# Editing a nanobody against a mycothiol maleylpyruvate isomerase-like protein

The target is a mycothiol maleylpyruvate isomerase-like protein from Micromonosporaceae.

Target sequence: MPAEDFRAAVQRLLAQVGHWETGRWSALATGTPGTRGDLVHALVQRLADLAADAESRPRRPVPREPDTTLPDQLRVMTGDLLAADAPTAALDRATADILDTRRHL

Starting nanobody, numbered sequentially along the chain: QVQLQESGGGLVQPGGSLRLSCAASGRTFSNYYMGWFRQAPGKGREFVASILWDGLLTDYTDSVKGRFTISRDNAKNTMYLQMNNLKPEDTATYYCARLRSRRYGREVESVKHWGQGTQVTVSS

Folding the sequences together gives this model.
Amino acid sequence: MPAEDFRAAVQRLLAQVGHWETGRWSALATGTPGTRGDLVHALVQRLADLAADAESRPRRPVPREPDTTLPDQLRVMTGDLLAADAPTAALDRATADILDTRRHL
Amino acid sequence: QVQLQESGGGLVQPGGSLRLSCAASGRTFSNYYMGWFRQAPGKGREFVASILWDGLLTDYTDSVKGRFTISRDNAKNTMYLQMNNLKPEDTATYYCARLRSRRYGREVESVKHWGQGTQVTVSS
């Protein structure tokens, strides 16, 4: 079930990063350029874009806030995607993006 | 399609408590951003509370903070509103609502599907 898989992926990501302090966010990502914070902010942007598409709205840049806000941003963007009745293709893409991001944390 | 049915309304004295339930039909309740609105006689519907799909992000109108608690049980497809220390100004028809995304705010335009409503009367 795509929505069930997506919710599970979101919960696992938030369990992993939800308590991170600034220092853990500033560490370099594994196997890809940039910090862990850079990588998760890029994920937030991709999730926001999918949510905007599901609502038939223009994509917009998500402002970069301190990295300790990233778990809350993730919660909001994934919630928006679910609330918009996003198609299964969008939920599958979002799930893949979450799993891919986690491989590099 | 979701269908929403409220229960638990009634007549209660000031200071009393009631618990409202909203039963949802369909398989997608666990995805939904949900909320409660209310309508006092002669007034429009106003936001009371909302809750994210996982239950971890909630919002309340100022007049009910500390007295009302929204919660949900996704396994039972049910949302709840626990109302404590009820006051005469809480008298209204209470509506369960399935909400659009969070960008629509607290306005009635945020509601995609309404329940039938349940009456809460707080009177001596």
């Amino acid at each position: 079930m795509p929505a069930e898989d997506f919710r599970a992926a979101v919960q696992r990501l938030l369990a992993q990063v939800g308590h991170w302090e600034t220092g853990r966010w500033s560490a370099l990502a594994t196997g890809t350029p940039g910090t862990r914070g850079d990588l998760v902010h890029a994920l937030v942007q991709r999730l926001a874009d999918l949510a905007a598409d599901a609502e038939s709205r223009p994509r917009r840049p998500v402002p970069r806030e301190p990295d300790t806000t990233l778990p809350d941003q993730l919660r909001v963007m994934t919630g928006d995607l679910l609330a918009a009745d996003a198609p299964t293709a969008a939920l599958d893409r979002a799930t893949a993006d979450i799993l891919d991001t986690r491989r590099h944390l | 399609q979701v269908q929403l049915q409220e229960s638990g309304g009634g007549l209660v004295q000031p200071g009393g408590s009631l618990r409202l339930s909203c039963a949802a039909s369909g398989r997608t309740f666990s995805n939904y951003y949900m909320g409660w609105f209310r309508q006092a006689p002669g007034k429009g519907r106003e936001f009371v509370a909302s809750i994210l799909w996982d239950g971890l992000l909630t919002d309340y109108t100022d007049s009910v903070k500390g007295r009302f608690t929204i919660s949900r049980d996704n396994a039972k497809n049910t949302m709840y509103l626990q109302m404590n220390n009820l006051k005469p100004e809480d008298t209204a028809t209470y509506y369960c609502a399935r909400l659009r995304s969070r960008r629509y705010g607290r306005e009635v335009e945020s509601v995609k599907h309404w329940g039938q409503g349940t009456q809460v009367t707080v009177s001596s």

All structures and outcomes here are computed, and none is confirmed by experiment.

## Round 1

What do p.Ser101Arg and p.Arg102Ile do in the binder's CDR3? Ser101 hydrogen-bonds to target Glu55 and rests against Asp80, while Arg102 bonds to that aspartate through its backbone.

Result: Predicted affinity rises, and the variant becomes the parent sequence. Arg101 forms a salt bridge with target Glu55, despite lying against the like-charged Arg57. Ile102 keeps the backbone bond and adds nonpolar contact with target Val76. Binder Arg103 leaves target Arg57, and binder Lys112 loses its salt bridge to Asp85. Either edit could supply the gain.

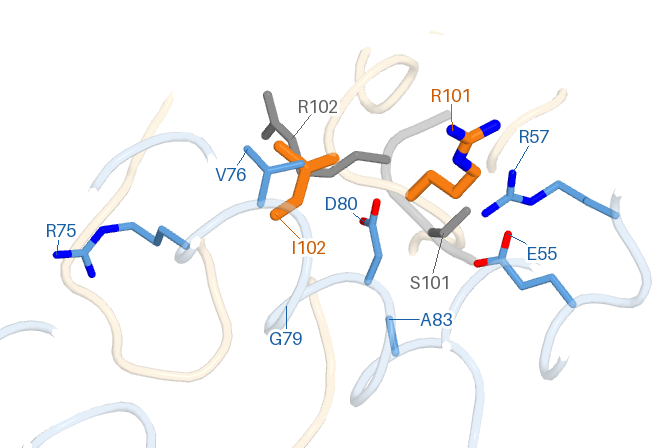
p.Ser101Arg and p.Arg102Ile near target Glu55, Arg57, Val76 and Asp80, with old side chains gray, new ones orange and target residues blue. The close-ups each come from a single predicted structure, whose polar contacts are dashed; the text follows the consensus of the predictions, so the two can differ.

## Round 2

How do p.Arg98His and p.Leu99Ser fare in CDR3? Arg98 forms a salt bridge with target Asp85 and a hydrogen bond to the backbone of Ala83, which binder Leu99 only grazes.

Result: Predicted binding is far weaker, and no reliable bound structure emerges. Histidine is shorter than arginine and mostly uncharged, so it probably cannot maintain those links, though the serine may also contribute.

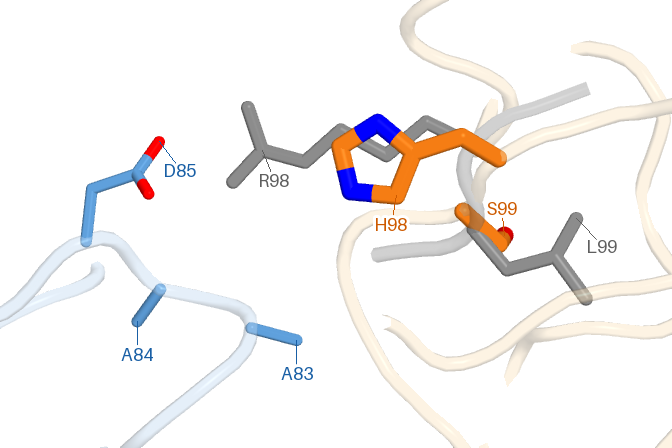
p.Arg98His and p.Leu99Ser near target Ala83 and Asp85.

## Round 3

What follows from p.Leu56Gly in CDR2, where the leucine has no lasting contact with the target?

Result: The edit is predicted to be harmless but brings no gain, so it is not kept. Gly56 brushes target Arg75, and binder Trp53 picks up contact with target Val10. The leucine side chain appears dispensable.

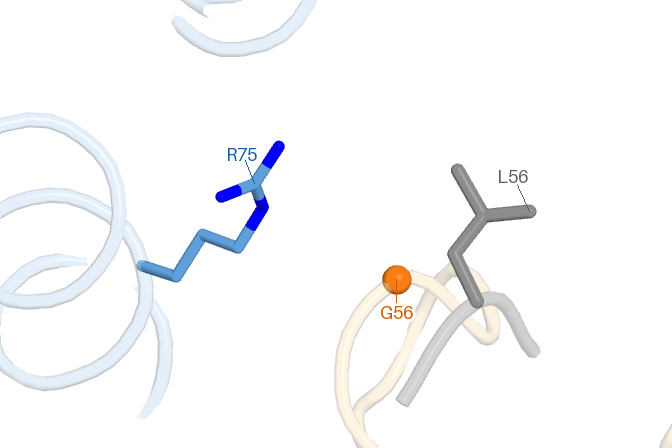
p.Leu56Gly near target Arg75.

## Round 4

What happens with p.Asn31Gly in CDR1 and p.Leu56Gln in CDR2? Asn31 hydrogen-bonds to target Arg7 and lies against Leu82; binder Leu56 stays largely clear of the target.

Result: The variant badly underperforms in silico, and its placement is uncertain. Since position 56 can do without its side chain, losing the Asn31 contacts is the likelier cause, although glutamine is not tested alone.

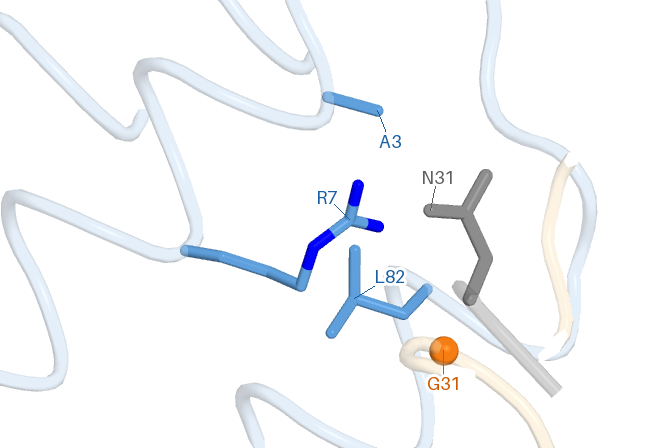
p.Asn31Gly near target Arg7 and Leu82.

## Round 5

How does the binder respond to p.Asn31Asp, p.Arg98Leu, p.Arg101Val and p.Ile102Leu? In order, the old residues engage target Arg7 and Leu82, Ala83 and Asp85, Glu55 and Arg57, and Val76 and Asp80.

Result: The set is predicted to be very harmful, leaving no dependable model of the complex. Leucine and valine cannot replace the arginines' salt bridges, a plausible cause, but no single edit can be blamed.

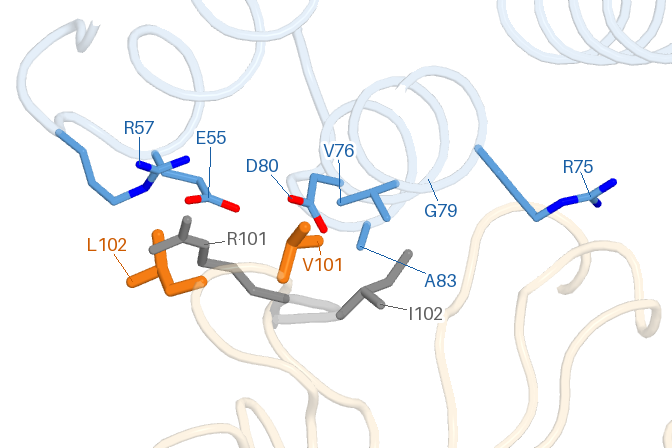
p.Arg101Val and p.Ile102Leu laid onto the parent sequence's pose, near target Glu55, Arg57, Val76 and Asp80.

## Round 6

What is the effect of p.Tyr33Asp in CDR1, where the tyrosine only skims target Ala83?

Result: Predicted affinity falls sharply, and the binder finds no convincing position. So faint a contact does not explain the loss. The ring may support the binder's own loops, or a negative charge may sit poorly near target Ala83 and Asp80.

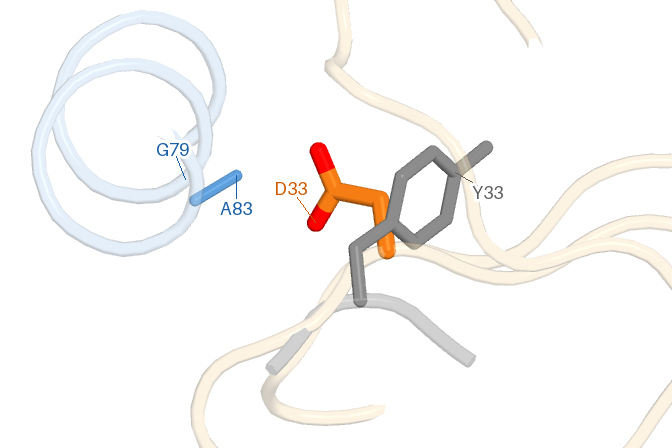
p.Tyr33Asp near target Gly79 and Ala83.

## Round 7

What do p.Tyr32Phe in CDR1 and p.Leu99Gly in CDR3 do together? Tyr32 hydrogen-bonds to target Asp85, and binder Leu99 lightly touches Ala83.

Result: They are predicted to destabilize the complex greatly. Phe32 lacks the hydroxyl for that bond and rests on target Ala83, which Gly99 still grazes. Binder Arg98 loses its bond to the Ala83 backbone, and binder Arg101 stops packing against target Glu55 and Arg57. New salt bridges, from binder Arg101 to target Asp80 and binder Lys112 to target Asp85, do not compensate. The missing hydroxyl or a more flexible CDR3 could be responsible.

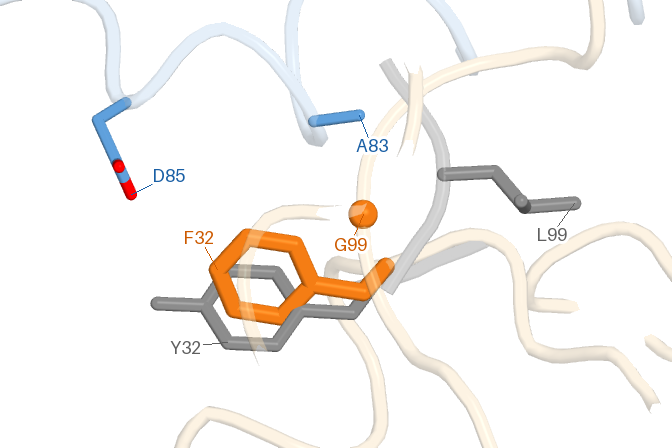
p.Tyr32Phe and p.Leu99Gly near target Ala83 and Asp85.

## Round 8

What comes of p.Asn31Gln and p.Tyr32Ser in CDR1, with p.Asp54Ser and p.Leu57Tyr in CDR2? Binder Asn31 and Tyr32 hydrogen-bond to target Arg7 and Asp85, respectively. Binder Asp54 has no stable contact, and binder Leu57 leans on target Arg75.

Result: Predicted binding is much weaker, with no trustworthy bound arrangement. Changing side-chain length may put both CDR1 hydrogen bonds out of register, though the CDR2 edits could matter too.

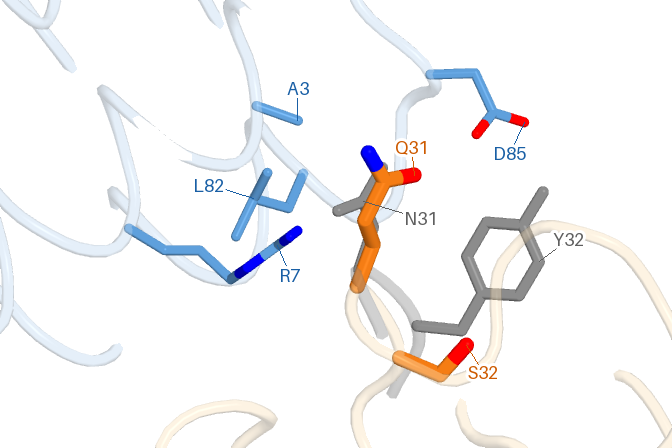
p.Asn31Gln and p.Tyr32Ser near target Arg7, Leu82 and Asp85.

## Round 9

How does p.Tyr33Phe fare in CDR1, given the tyrosine's marginal contact with target Ala83?

Result: The edit is predicted to be helpful and joins the parent sequence. Phe33 touches target Ala83 just as lightly, while binder Lys112 regains its salt bridge with target Asp85. Local contacts say little about the gain. Together with round 6, it suggests that this site prefers a nonpolar ring to a polar group.

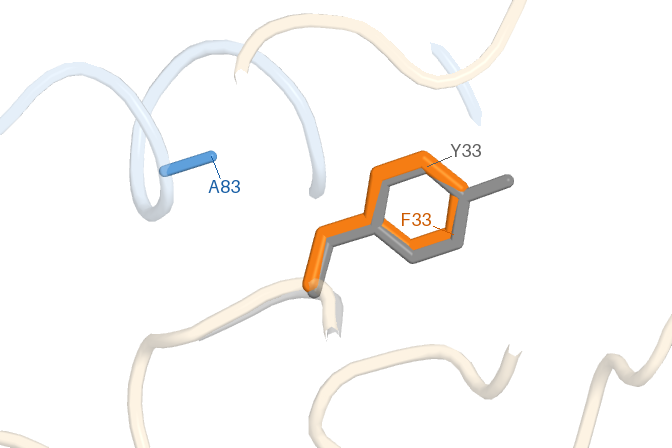
p.Tyr33Phe near target Ala83.

## Round 10

What happens with p.Ser30Leu in CDR1 and p.Leu52Asn in CDR2? Ser30 grazes target Arg7, and binder Leu52 brushes target Arg75 and Gly79.

Result: Predicted affinity falls steeply. Leu30 packs against target Arg7, but Asn52 makes no lasting contact, and binder Arg103 approaches the like-charged target Arg57. Position 52 may need a nonpolar side chain against the target's helix, although the bulkier residue at 30 could share the blame.

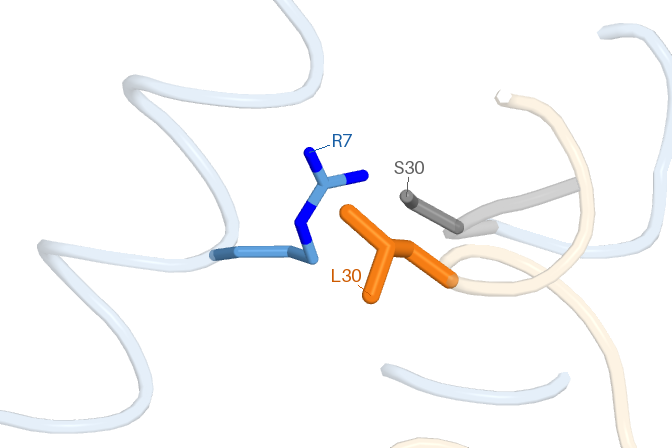
p.Ser30Leu near target Arg7.

## Round 11

What does p.Leu56Gly do now that the binder carries Phe33? Leu56 still makes no consistent contact with the target.

Result: Predicted binding is essentially unchanged, and the parent sequence stands. Gly56 again just reaches target Arg75, supporting the view that this CDR2 side chain contributes little.

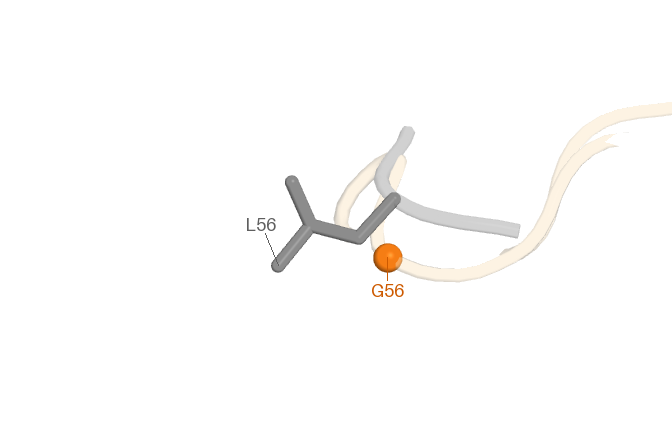
p.Leu56Gly, with no target residue close enough to be drawn.

## Round 12

How do p.Arg101Ser and p.Ile102Thr affect CDR3? Arg101 lies against target Glu55 and Arg57. Binder Ile102 covers target Val76 and Gly79, with a backbone hydrogen bond to Asp80.

Result: The pair underperforms in silico. Ser101 scarcely reaches target Glu55 and Asp80. Thr102 keeps the backbone bond and adds hydrogen bonding and packing with Asp80, but gives up Val76 and Gly79. Binder Arg103 also nears target Arg57. The added polar contact apparently cannot make up for the reach and nonpolar coverage lost.

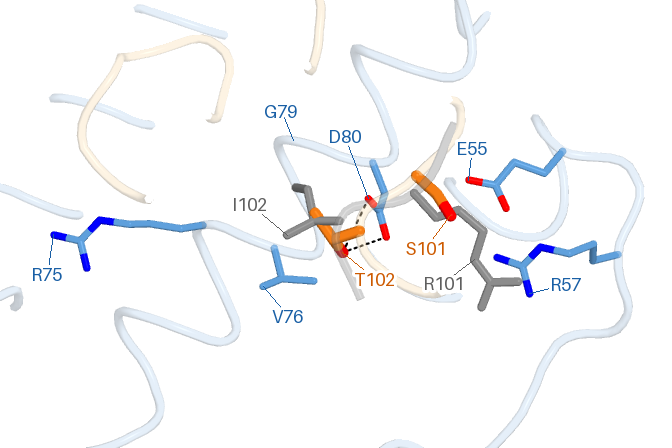
p.Arg101Ser and p.Ile102Thr near target Glu55, Arg57, Val76 and Asp80.

## Round 13

What follows from p.Ser30Thr, p.Tyr32His, p.Phe33Tyr and p.Ile102Phe? The three old CDR1 residues lightly touch target Arg7, Asp85 and Ala83, respectively, while binder Ile102 meets target Val76, Gly79 and Asp80.

Result: Together they are predicted to be very harmful. Thr30 rests on target Arg7, His32 grazes Asp85, and Phe102 retains Val76 and the backbone bond to Asp80. Binder Tyr33 now hydrogen-bonds to target Asp80 and the Val76 backbone, and packs against the helix. These richer contacts do not explain the decline. Undoing round 9 probably costs something, and losing Tyr32 may add to it.

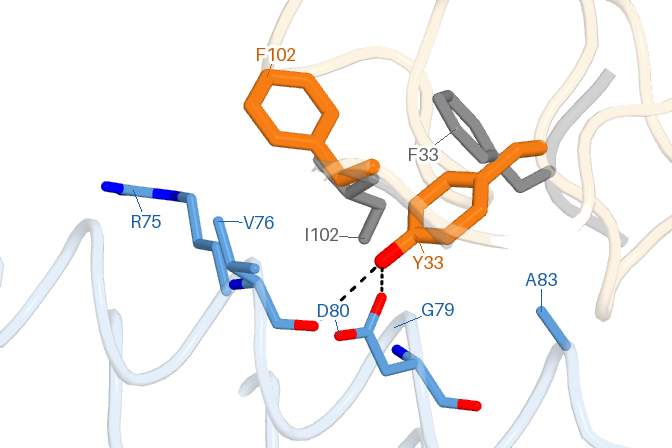
p.Phe33Tyr and p.Ile102Phe near target Val76, Gly79, Asp80 and Ala83.

## Round 14

What do p.Ser30Glu, p.Arg98Gly, p.Arg101His and p.Ile102Leu do? Binder Ser30 skims target Arg7. In CDR3, Arg98 holds target Ala83 and Asp85, Arg101 meets Glu55 and Arg57, and Ile102 contacts Val76, Gly79 and Asp80.

Result: Predicted binding is far weaker, and the modelled placement is unreliable. As in round 5, removing both arginines probably strips away attraction to the target's acidic residues, though the edits cannot be separated.

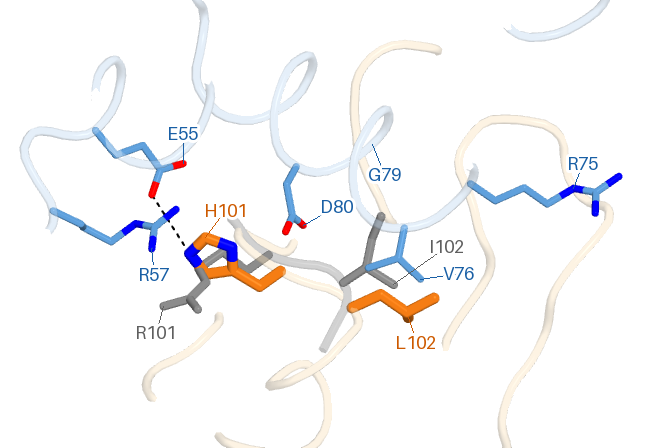
p.Arg101His and p.Ile102Leu near target Glu55, Arg57, Val76 and Asp80.

## Round 15

What do p.Ser30Thr, p.Leu56Gly, p.Leu99Ile and p.Ile102Tyr do? Binder Ser30 and Leu99 graze target Arg7 and Ala83, respectively, and binder Leu56 has no regular contact. Binder Ile102 contacts target Val76, Gly79 and Asp80.

Result: The combination is predicted to stabilize the complex and becomes the parent sequence. Thr30 packs against target Arg7, while Gly56 and Ile99 brush Arg75 and Ala83. Tyr102 keeps Val76 and the backbone bond to Asp80. Elsewhere, binder Tyr32 hydrogen-bonds to and rests on target Asp85, binder Asp54 bonds to target Gln11, and the salt bridge from binder Lys112 disappears. A better fit across the loops may explain the gain. No edit earns individual credit, and Gly56 alone is neutral.

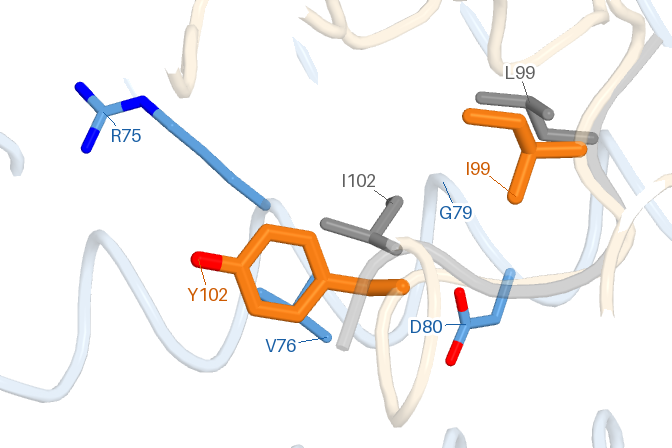
p.Ile102Tyr and p.Leu99Ile near target Val76, Gly79 and Asp80.

## Round 16

How do p.Arg27Asn, p.Asn31Ser, p.Leu52Asp and p.Arg101Met fare? Binder Arg27 has no persistent contact, and Asn31 engages target Arg7 and Leu82. Binder Leu52 leans on target Arg75, and binder Arg101 forms a salt bridge with target Glu55.

Result: Predicted affinity falls drastically, with no credible bound structure. Serine is shorter than asparagine, aspartate replaces a nonpolar surface with charge, and methionine cannot form a salt bridge. Any of these could contribute.

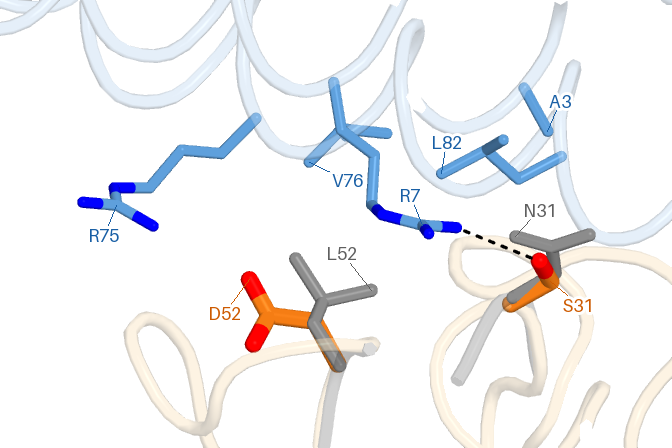
p.Asn31Ser and p.Leu52Asp near target Arg7, Arg75 and Leu82.

## Round 17

What happens with p.Leu57Lys in CDR2 and p.Arg98Ile in CDR3? Binder Leu57 lies against target Arg75, and binder Arg98 links to target Asp85 and the Ala83 backbone.

Result: The pair is predicted to destabilize the complex severely, and the binder's position is unresolved. Lysine may be repelled by target Arg75, while isoleucine cannot make either of Arg98's polar links.

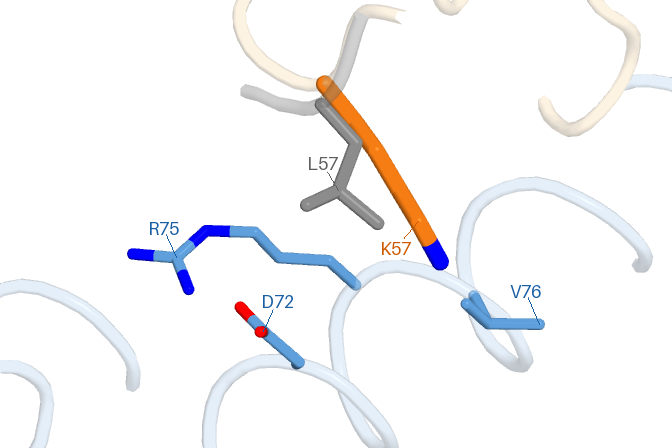
p.Leu57Lys laid onto the parent sequence's pose, near target Asp72, Arg75 and Val76.

## What this target favors

The best design comes from round 15 and carries p.Ser30Thr, p.Tyr33Phe, p.Leu56Gly, p.Leu99Ile, p.Ser101Arg and p.Arg102Tyr. It far outperforms the starting nanobody in silico, and its interface is predicted with confidence.

Final sequence: QVQLQESGGGLVQPGGSLRLSCAASGRTFTNYFMGWFRQAPGKGREFVASILWDGGLTDYTDSVKGRFTISRDNAKNTMYLQMNNLKPEDTATYYCARIRRYRYGREVESVKHWGQGTQVTVSS

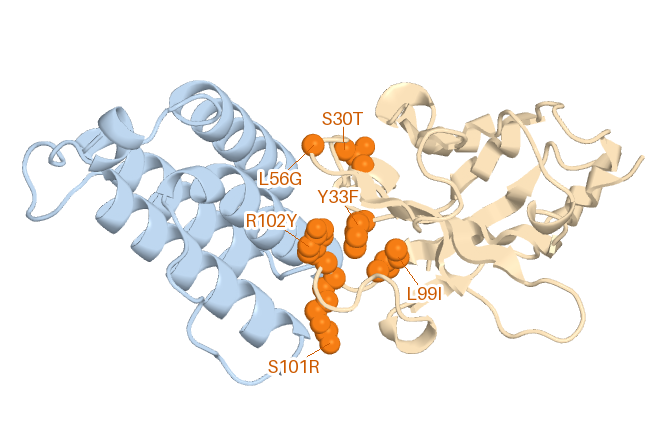
The final complex, with the target pale blue, the binder pale orange and side chains that differ from the start as orange spheres.

The predictions favor long, positive side chains at binder positions 98 and 101, facing target Asp85 and Glu55. They also favor Asn31 against target Arg7 and Leu82, and Tyr32 with its hydroxyl toward target Asp85. Every variant replacing Arg98 or Asn31 loses a reliable bound structure, though each also carries other edits.

Along the target's helical surface, the predictions favor leucines at binder positions 52 and 57 against Arg75, and isoleucine or tyrosine at 102 over Val76, with a backbone bond to Asp80. Binder Trp53, never edited, covers target Arg7, Gln11 and Leu82, with binder Thr30 and Asp54 adding contacts alongside. Position 33 does best with phenylalanine, and position 56 needs no side chain.

The modelled outcomes argue against aspartate at binder position 33 and, less directly, against polar replacements for the leucines at 52 and 57, glycine at 99 and removal of either interface arginine. Extra hydrogen bonds or salt bridges are a poor guide on their own, since several variants gain them and still have weaker predicted binding.